# Designing an antibody Fv against a DUF4258 domain-containing protein

The target is a DUF4258 domain-containing protein from Planctomycetota.

Target sequence: MQLFQKLKTLVFEERYVIGQHASERLEERGMMEWQAVVGLANGVLLKERLDAQPNPIIEVSQILEDGTRVKAVWSYLGNSGFAKLVTVHYFDEE

Starting Fv, numbered sequentially along each of VH and VL: VH: QVQLVQSGAEVKKPGASVKLSCKASGFTFYDLRLSWVRQAPGQGLEWMGEIRHYYRSTNYAQKFQGRVTITADTSTSTAYMELSSLRSEDTAVYYCARNGRQKLHELGLYMRGGFDSWGQGTLVTVSS VL: DIQMTQSPSSLSASVGDKVTITCHASQGIGNLLAWYQQKPGKAPKPLIYAAKYLHSGVPSRFSGGGSGADYTLTISSLQPEDFATYYCQQYFSRPRTFGQGTKVEIK

Co-folded model of the target and the binder:
């Protein structure tokens, strides 16, 4: 998956931003930024939506150290070349 | 308030090693991203390498590859830098520095910034 | 490696002067540029991140600008406490690299 691999590289190189909504969701759930960010490298791609507006997105599943599943949505900001964490939540809260 | 407190000055002979410490407080150790930066007398700043604890990742400038080792101990909130095979050119002040998360005020976004906290520096003198 | 070149290497200025320091990267760095102030015997102090955003507690007379490969630090009205050496630093790629520094001296 070309978008998934691109976003993994950008996030590893720290070329990412955290959206306000995602920051609020992290805070509400007592979830640390590093859990979403580090987990992307070993995450399982659930969905890739190249036609999403305003920017293409991926949905990624990961398992925290305590066995909890989380889902993260990352977008590619084509104009700036950054990854953006759009939202994150516990997987079973969908 | 983030604080980085470094170990004291060292005097070494050429060929020896030095291991410096940097104790962190005032932030969660889970997001530890530290670099070591040195400054020779009268010279500019030189990045040596970094540790990103939760990535299990270190990255070293090519100039120091094979001579530098950066580690962290989460139980004591302390990072270390060891530089081996010391030469007189290694005489410098050595800083630890943290990459923090910064808000992009107008955009309501957060990103990694440059070094937002610095230790006080540790002078290492290498003399023959 | 991305080379960072500052200009000038030094300058003399009076209190109240407008000072502009430039920083050129050997390639585009996506505004991932920081500025630091350093006084003798002290650790560098962060001034600006992401090319233009002031760190907390930094006076508004400091501003940053530029994009791509070319960036500036401006002090709109130089104060006595601003006499120091200034460094730019890219954090676009590893290794992280600094400019050689610009010493701002009293005229």
């Amino acid at each position: 998956m070309q978008l998934f691999q691109k976003l993994k590289t950008l996030v590893f190189e720290e070329r990412y931003v955290i959206g306000q909504h995602a920051s609020e969701r992290l805070e509400e759930r007592g979830m640390m930024e590093w859990q979403a960010v580090v987990g992307l490298a070993n995450g399982v791609l659930l969905k890739e939506r190249l036609d999403a507006q305003p920017n293409p997105i991926i949905e990624v599943s990961q398992i925290l150290e305590d066995g909890t599943r989380v889902k993260a949505v990352w977008s590619y900001l084509g104009n700036s070349g950054f990854a953006k964490l759009v939202t994150v939540h516990y997987f079973d809260e969908e | 308030q983030v604080q980085l407190v470094q170990s004291g000055a060292e005097v070494k002979k050429p060929g020896a090693s030095v291991k410096l410490s940097c104790k962190a407080s005032g932030f969660t150790f889970y997001d530890l991203r530290l670099s070591w930066v040195r400054q020779a007398p009268g010279q500019g700043l030189e990045w040596m390498g970094e540790i990103r604890h939760y990535y299990r990742s270190t990255n070293y400038a090519q100039k120091f590859q094979g001579r530098v080792t950066i580690t962290a101990d989460t139980s004591t909130s302390t990072a270390y830098m060891e530089l081996s095979s010391l030469r007189s050119e290694d005489t410098a002040v050595y800083y630890c520095a943290r990459n923090g998360r910064q808000k992009l005020h107008e955009l309501g976004l957060y990103m990694r910034g440059g070094f937002d906290s610095w230790g006080q520096g540790t002078l290492v003198t290498v003399s023959s | 490696d991305i080379q960072m070149t500052q200009s000038p290497s030094s300058l003399s200025a009076s209190v109240g002067d407008k000072v502009t320091i430039t920083c050129h990267a050997s390639q585009g760095i996506g505004n991932l540029l920081a500025w630091y102030q350093q006084k003798p015997g002290k650790a560098p102090k962060p001034l600006i991140y992401a090319a233009k955003y002031l760190h907390s507690g930094v006076p508004s007379r400091f501003s940053g600008g530029g994009s791509g490969a070319d960036y500036t630090l401006t002090i709109s009205s130089l104060q006595p406490e601003d006499f120091a050496t200034y460094y730019c630093q890219q954090y676009f790629s590893r290794p992280r690299t600094f400019g050689q520094g610009t010493k701002v001296e009293i005229k």

All structures and binding outcomes here are computed predictions, not measurements.

## 1. VH positions 54 and 112

VH Y54 rests against target W34, while VH R112 contacts target E14 and Y16 and forms a salt bridge with E33. What follows from Y to V at position 54 and R to K at position 112?

Prediction: The modelled interaction gets much weaker, and no reliable pose emerges. The aromatic ring, arginine's broad charged group or both may matter.

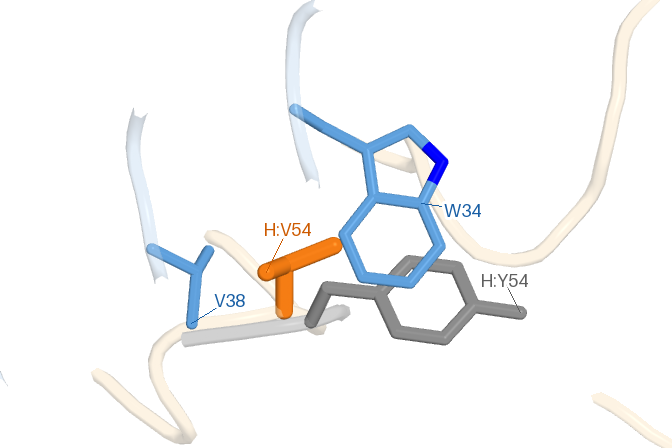
VH Y to V at position 54 near target W34 and V38, with the old side chain gray, the new one orange and target residues blue. Here and below, any dashes link polar atoms that lie close in one sampled model; some don't hold up in repeat predictions, and the text doesn't count them.

## 2. VH position 109 and VL position 94

VH L109 touches target V17, and VL R94 forms salt bridges with target E13 and E14. How do L to A at position 109 and R to A at position 94 fare?

Prediction: The calculation disfavors this variant. VH A109 still reaches target V17, but VL A94 makes no lasting contact, and VH R112 loses its bridge to target E33. Lost charge pairing is a likely cause.

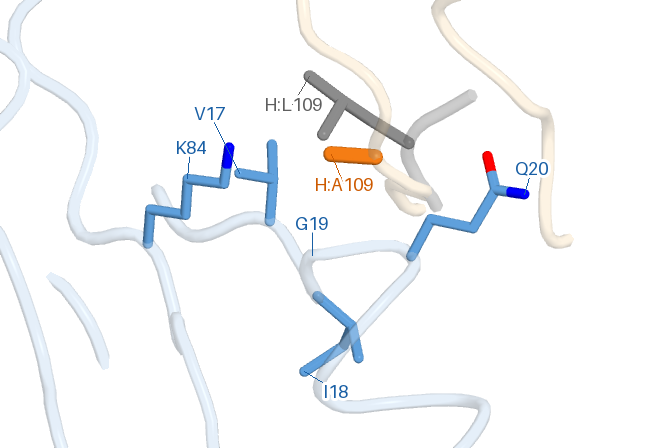
VH L to A at position 109, near target V17, G19 and K84.

## 3. VH position 52 and VL position 92

VH R52 hydrogen-bonds to the backbone of target F12 and pairs with E14, while VL F92 lies against target R15. What happens with R to T at position 52 and F to Q at position 92?

Prediction: Predicted binding is far weaker, with no dependable pose to inspect. Short, neutral threonine cannot replace a salt bridge, though either substitution could be responsible.

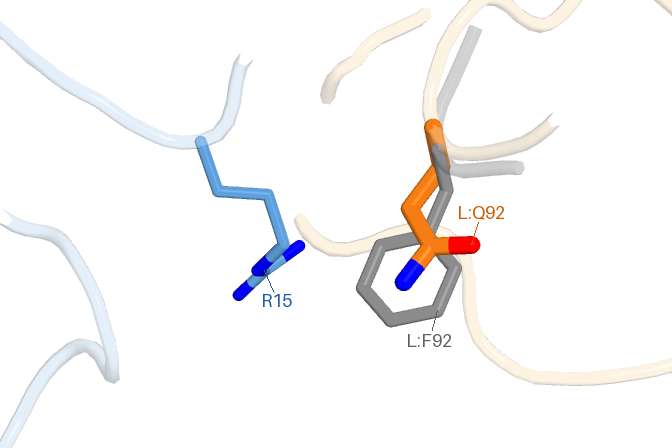
VL F to Q at position 92, beside target R15.

## 4. VL position 30

VL G30 only grazes target F82. What does G to S at position 30 do?

Prediction: The substitution is predicted to be advantageous and enters the working design. Serine settles against target F82, probably supplying surface that glycine lacks, although VH R112 loses contact with target Y16.

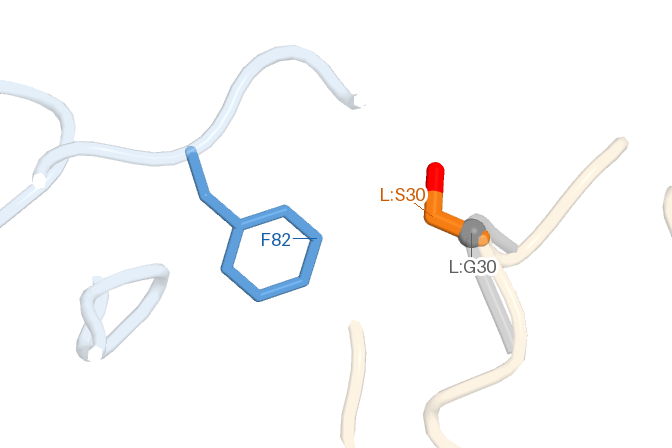
VL G to S at position 30, beside target F82.

## 5. VH position 110 and VL position 92

VH Y110 touches target S23 and shares a backbone hydrogen bond with I18, while VL F92 contacts target R15. What comes of Y to A at position 110 with F to Q at position 92?

Prediction: The pair is strongly disfavored by the calculation, and the binder cannot be placed reliably. Both variants carrying VL Q92 fare badly, which casts suspicion on it without isolating it.

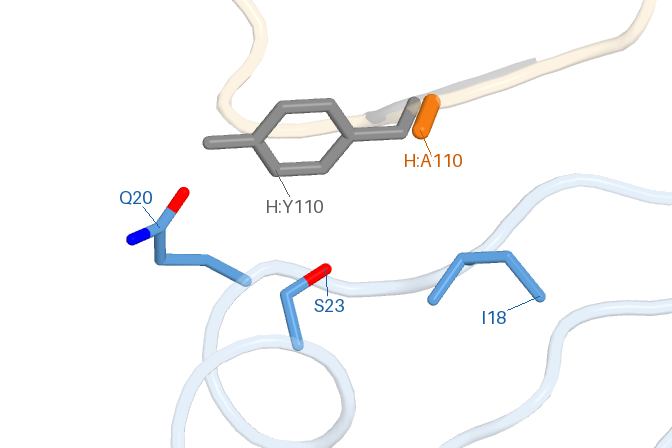
VH Y to A at position 110, near target I18, Q20 and S23.

## 6. VH position 29 and VL position 94

VH F29 has no persistent target contact, and VL R94 pairs with target E14. How do F to L at position 29 and R to F at position 94 affect the complex?

Prediction: The modelled interaction becomes far weaker. VL F94 leans on target E13 but offers no positive charge, and VH E50 now lies near target E14. Attraction has plausibly given way to repulsion.

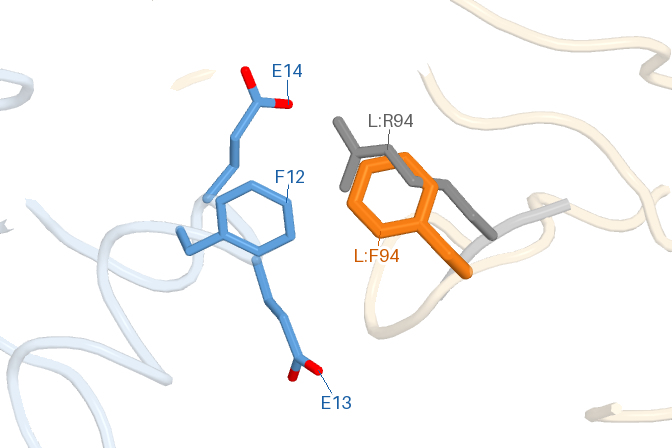
VL R to F at position 94, near target F12, E13 and E14.

## 7. VH position 30

In the working design, VH Y30 has no stable hold on the target. Does Y to N at position 30 matter?

Prediction: Predicted binding is about the same, so tyrosine stays. VH N30 gains a backbone hydrogen bond with target W34 while VH Y55 loses contact with target F12, and these changes may cancel.

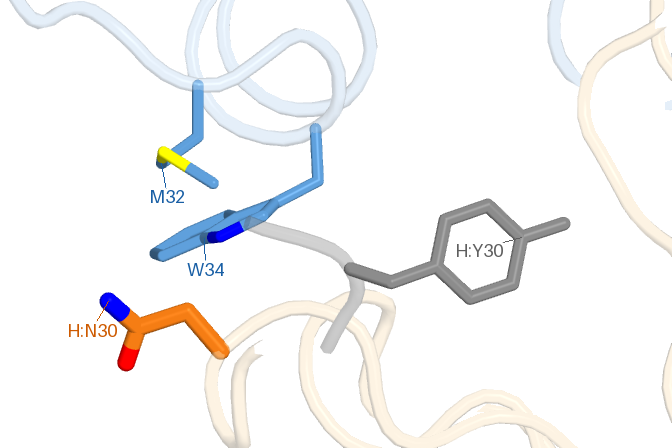
VH Y to N at position 30 near target M32 and W34, with the old binder laid onto the new pose.

## 8. VH positions 57 and 101

VH S57 brushes target F12, while VH R101 hydrogen-bonds to target S23 and pairs with E33. What results from S to W at position 57 and R to S at position 101?

Prediction: Together they are predicted to be damaging. VH W57 meets target F12 and VH S101 hydrogen-bonds to target E33, but the salt bridges from VH positions 101 and 52 disappear. Those losses may outweigh the added aromatic contact.

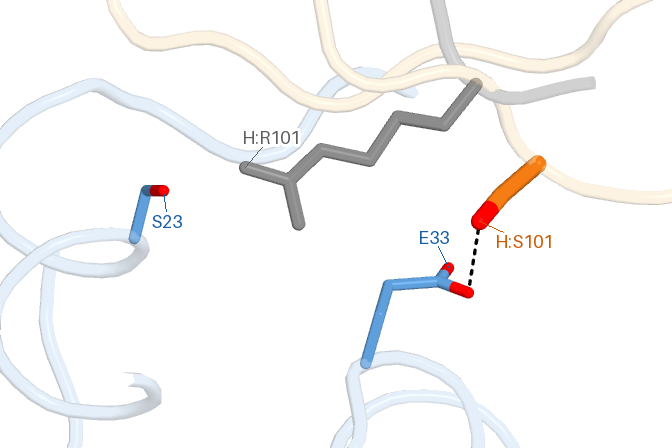
VH R to S at position 101, near target S23 and E33.

## 9. VH positions 55 and 109

VH Y55 sits against target F12, V37 and V38, and VH L109 against target V17 and K84. What about Y to W at position 55 with L to Y at position 109?

Prediction: Predicted binding is stronger, and both join the working design. Each keeps the old contacts, with VH W55 adding target V11, and VH Y109 adding target G19 and a hydrogen bond to K84. Fuller coverage of these largely nonpolar patches seems to offset a lost salt bridge to target E33 and backbone bond to Q20.

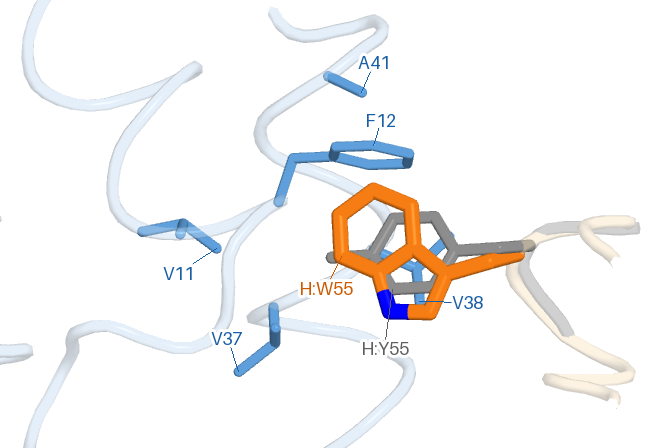
VH Y to W at position 55, among target V11, F12, V37 and V38.

## 10. VH positions 30 and 54

VH Y30 now touches target M32, and VH Y54 lies against target W34. Where do Y to W at position 30 and Y to D at position 54 lead?

Prediction: The calculation heavily disfavors the variant. VH W30 contacts target W34, while VH D54 sits against target V38. Putting a carboxylate on this nonpolar surface is probably costly, and both variants that remove VH Y54 do very poorly.

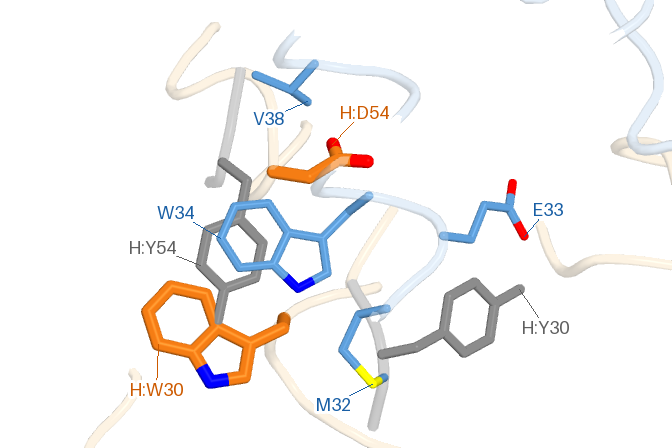
VH Y to W at position 30 and Y to D at position 54, near target M32, W34 and V38.

## 11. VH position 29

VH F29 makes no sustained contact with the target. What is the effect of F to I at position 29?

Prediction: It is predicted to be tolerated, with little change, and is not kept. VH R101 regains its bridge to target E33, but isoleucine itself stays off the interface, presumably filling the same hydrophobic role.

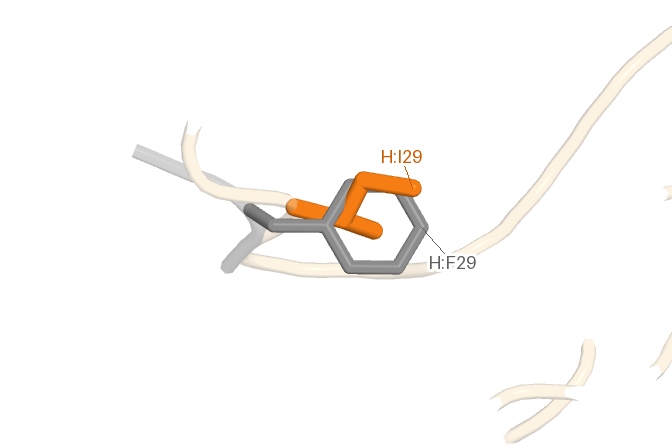
VH F to I at position 29, with no target residue close enough to draw.

## 12. VH positions 108 and 109

VH G108 skims target I18, G19 and Q20, while VH Y109 contacts target V17 and G19 and hydrogen-bonds to K84. How do G to E at position 108 and Y to F at position 109 compare?

Prediction: The modelled interaction gets weaker. VH E108 makes a backbone hydrogen bond with target Q20, but VH F109 retains only target V17. Losing either the hydroxyl or glycine's flexibility could explain this.

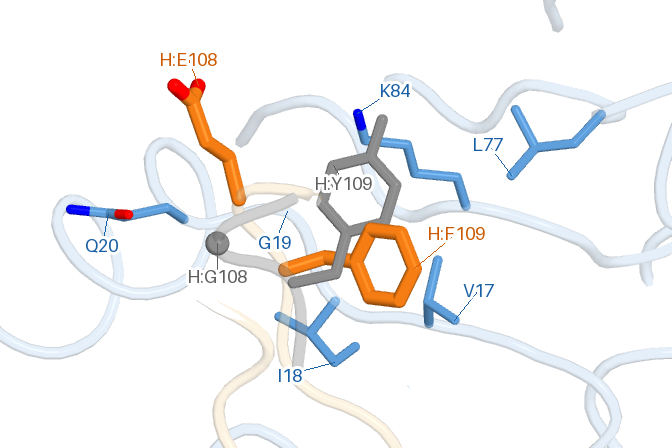
VH G to E at position 108 and Y to F at position 109, near target V17, Q20 and K84.

## 13. VH position 112 and VL position 94

VH R112 lies against target Y16, and VL R94 pairs with target E14. What do R to D at position 112 and R to V at position 94 bring?

Prediction: Predicted binding is weaker. VH D112 hardly reaches target E14, VL V94 disengages, and VL R96 also loses its bridge to that glutamate. A less positive binder probably suits this acidic patch poorly.

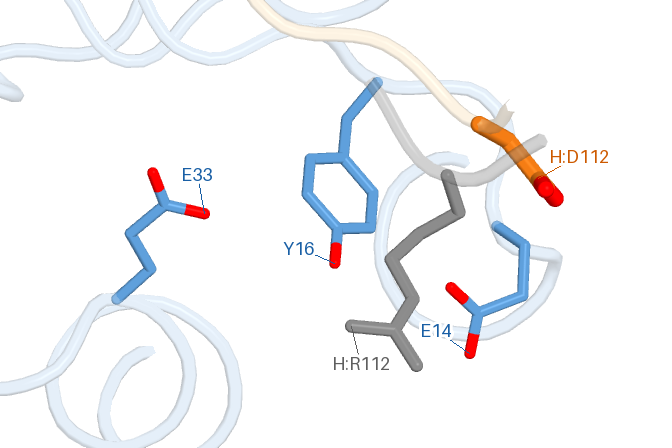
VH R to D at position 112, near target E14, Y16 and E33.

## 14. VH positions 99 and 103

Neither VH N99 nor VH K103 consistently touches the target. What happens with N to K at position 99 and K to F at position 103?

Prediction: The calculation favors the pair, and both enter the working design. VH K99 forms a salt bridge with target E14, while VH F103 remains unengaged. The new bridge is a plausible reason, but it is not tested alone, and neighboring contacts also shift.

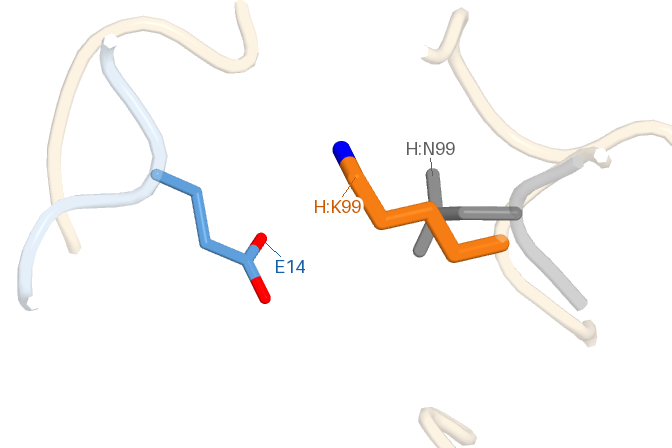
VH N to K at position 99, beside target E14.

## 15. VH position 31

VH D31 touches target W34 and sits near the similarly charged E33. How does D to E at position 31 fare?

Prediction: The substitution is predicted to be damaging. Glutamate has the same neighbors and the same charge conflict, so the contacts do not explain the difference.

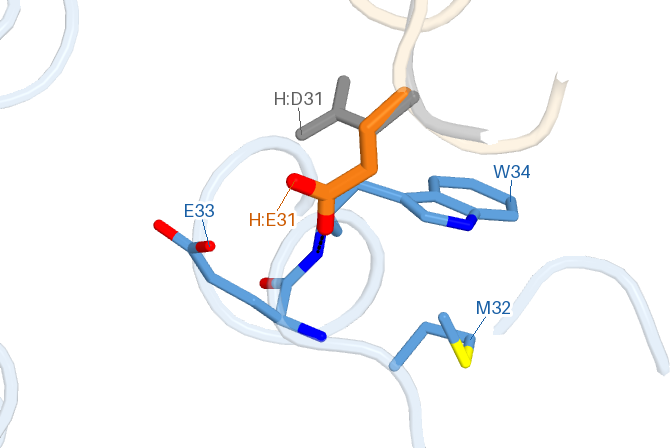
VH D to E at position 31, near target M32, E33 and W34.

## 16. VL position 32

VL L32 rests on target F82. What does L to V at position 32 change?

Prediction: The modelled interaction weakens. Valine still touches target F82, but VL S30 no longer does, suggesting that the longer leucine helps seat this loop against the ring.

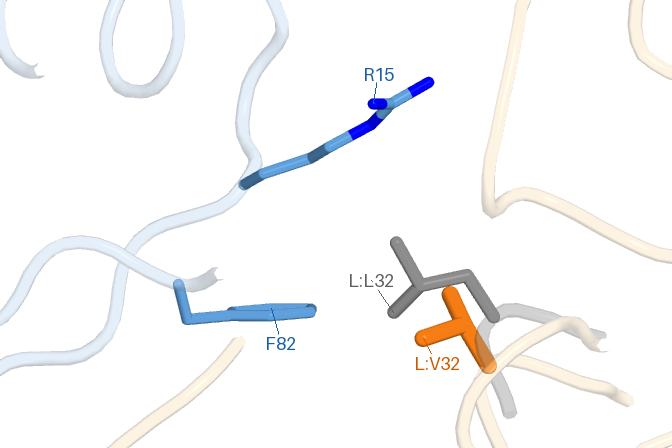
VL L to V at position 32, near target R15 and F82.

## 17. VH position 57

VH S57 now sits against target F12. Does S to T at position 57 make a difference?

Prediction: Predicted binding is essentially unchanged, and serine stays. Threonine keeps the same contact, so its extra methyl group apparently adds little.

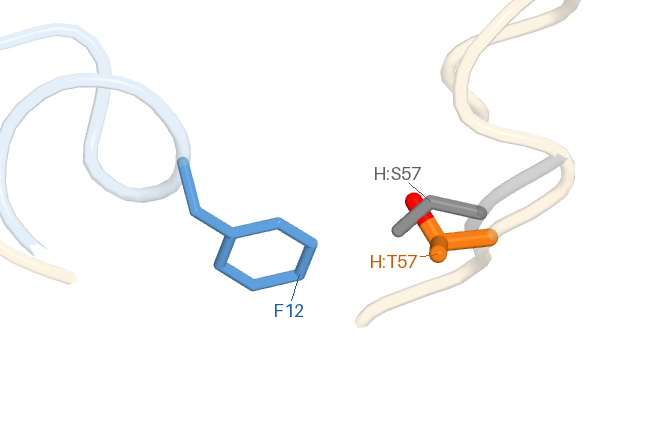
VH S to T at position 57, beside target F12.

## 18. VH positions 28 and 31

VH T28 has no regular target partner, while VH D31 touches target W34 near E33. What follows from T to N at position 28 with D to E at position 31?

Prediction: The combination is predicted to be severely damaging. VH N28 just reaches target M32 and VH E31 stays on target W34, but VH Y30 and S57 lose target M32 and F12, respectively. Since VH E31 alone costs less, asparagine probably adds to the harm.

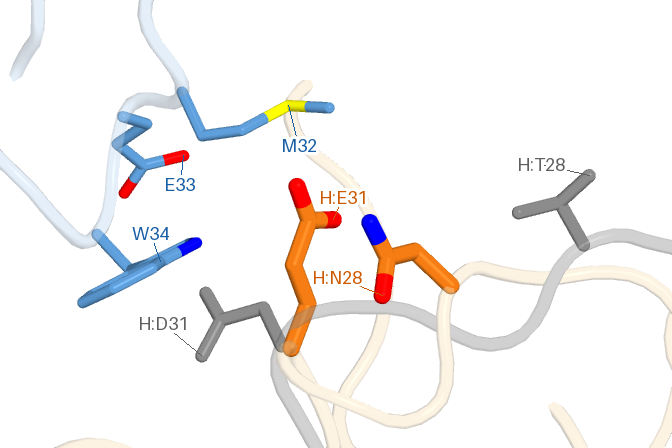
VH T to N at position 28 and D to E at position 31, near target M32, E33 and W34.

## What this target wants from a binder

The best design is variant 14, which carries VL S30 and VH W55, K99, F103 and Y109. Its interface is confidently modelled, and its predicted binding is far stronger than at the start.

Final sequence: VH: QVQLVQSGAEVKKPGASVKLSCKASGFTFYDLRLSWVRQAPGQGLEWMGEIRHYWRSTNYAQKFQGRVTITADTSTSTAYMELSSLRSEDTAVYYCARKGRQFLHELGYYMRGGFDSWGQGTLVTVSS VL: DIQMTQSPSSLSASVGDKVTITCHASQGISNLLAWYQQKPGKAPKPLIYAAKYLHSGVPSRFSGGGSGADYTLTISSLQPEDFATYYCQQYFSRPRTFGQGTKVEIK

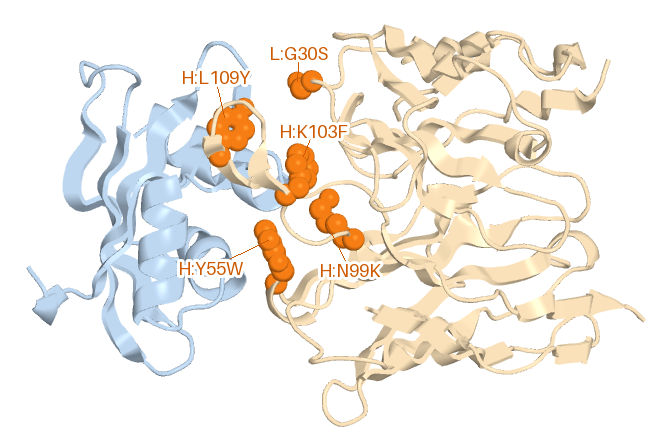
The whole final complex, with the target pale blue, the binder pale orange and side chains that differ from the start as orange spheres.

The predictions favor positive side chains around target E13, E14 and E33, supplied by VH R33, R52, K99 and R112 and VL R94 and R96. They favor large aromatics on the nonpolar surface, with VH W55 over target V11, F12, V37 and V38, and VH Y54 on target W34. VH Y109, Y110 and M111 line the target strand at V17 and I18. Small VL S30 and hydrophobic VL L32 meet target F82, and aromatic VL F92 meets target R15.

The calculation disfavors variants that remove arginines from the acidic patch or aromatic rings from VH 54, VH 110 or VL 92, although that evidence comes from paired substitutions. Lengthening VH D31 to glutamate and shortening VL L32 to valine are each disfavored alone. VH I29, N30 and T57 are predicted to be tolerated but bring no clear gain.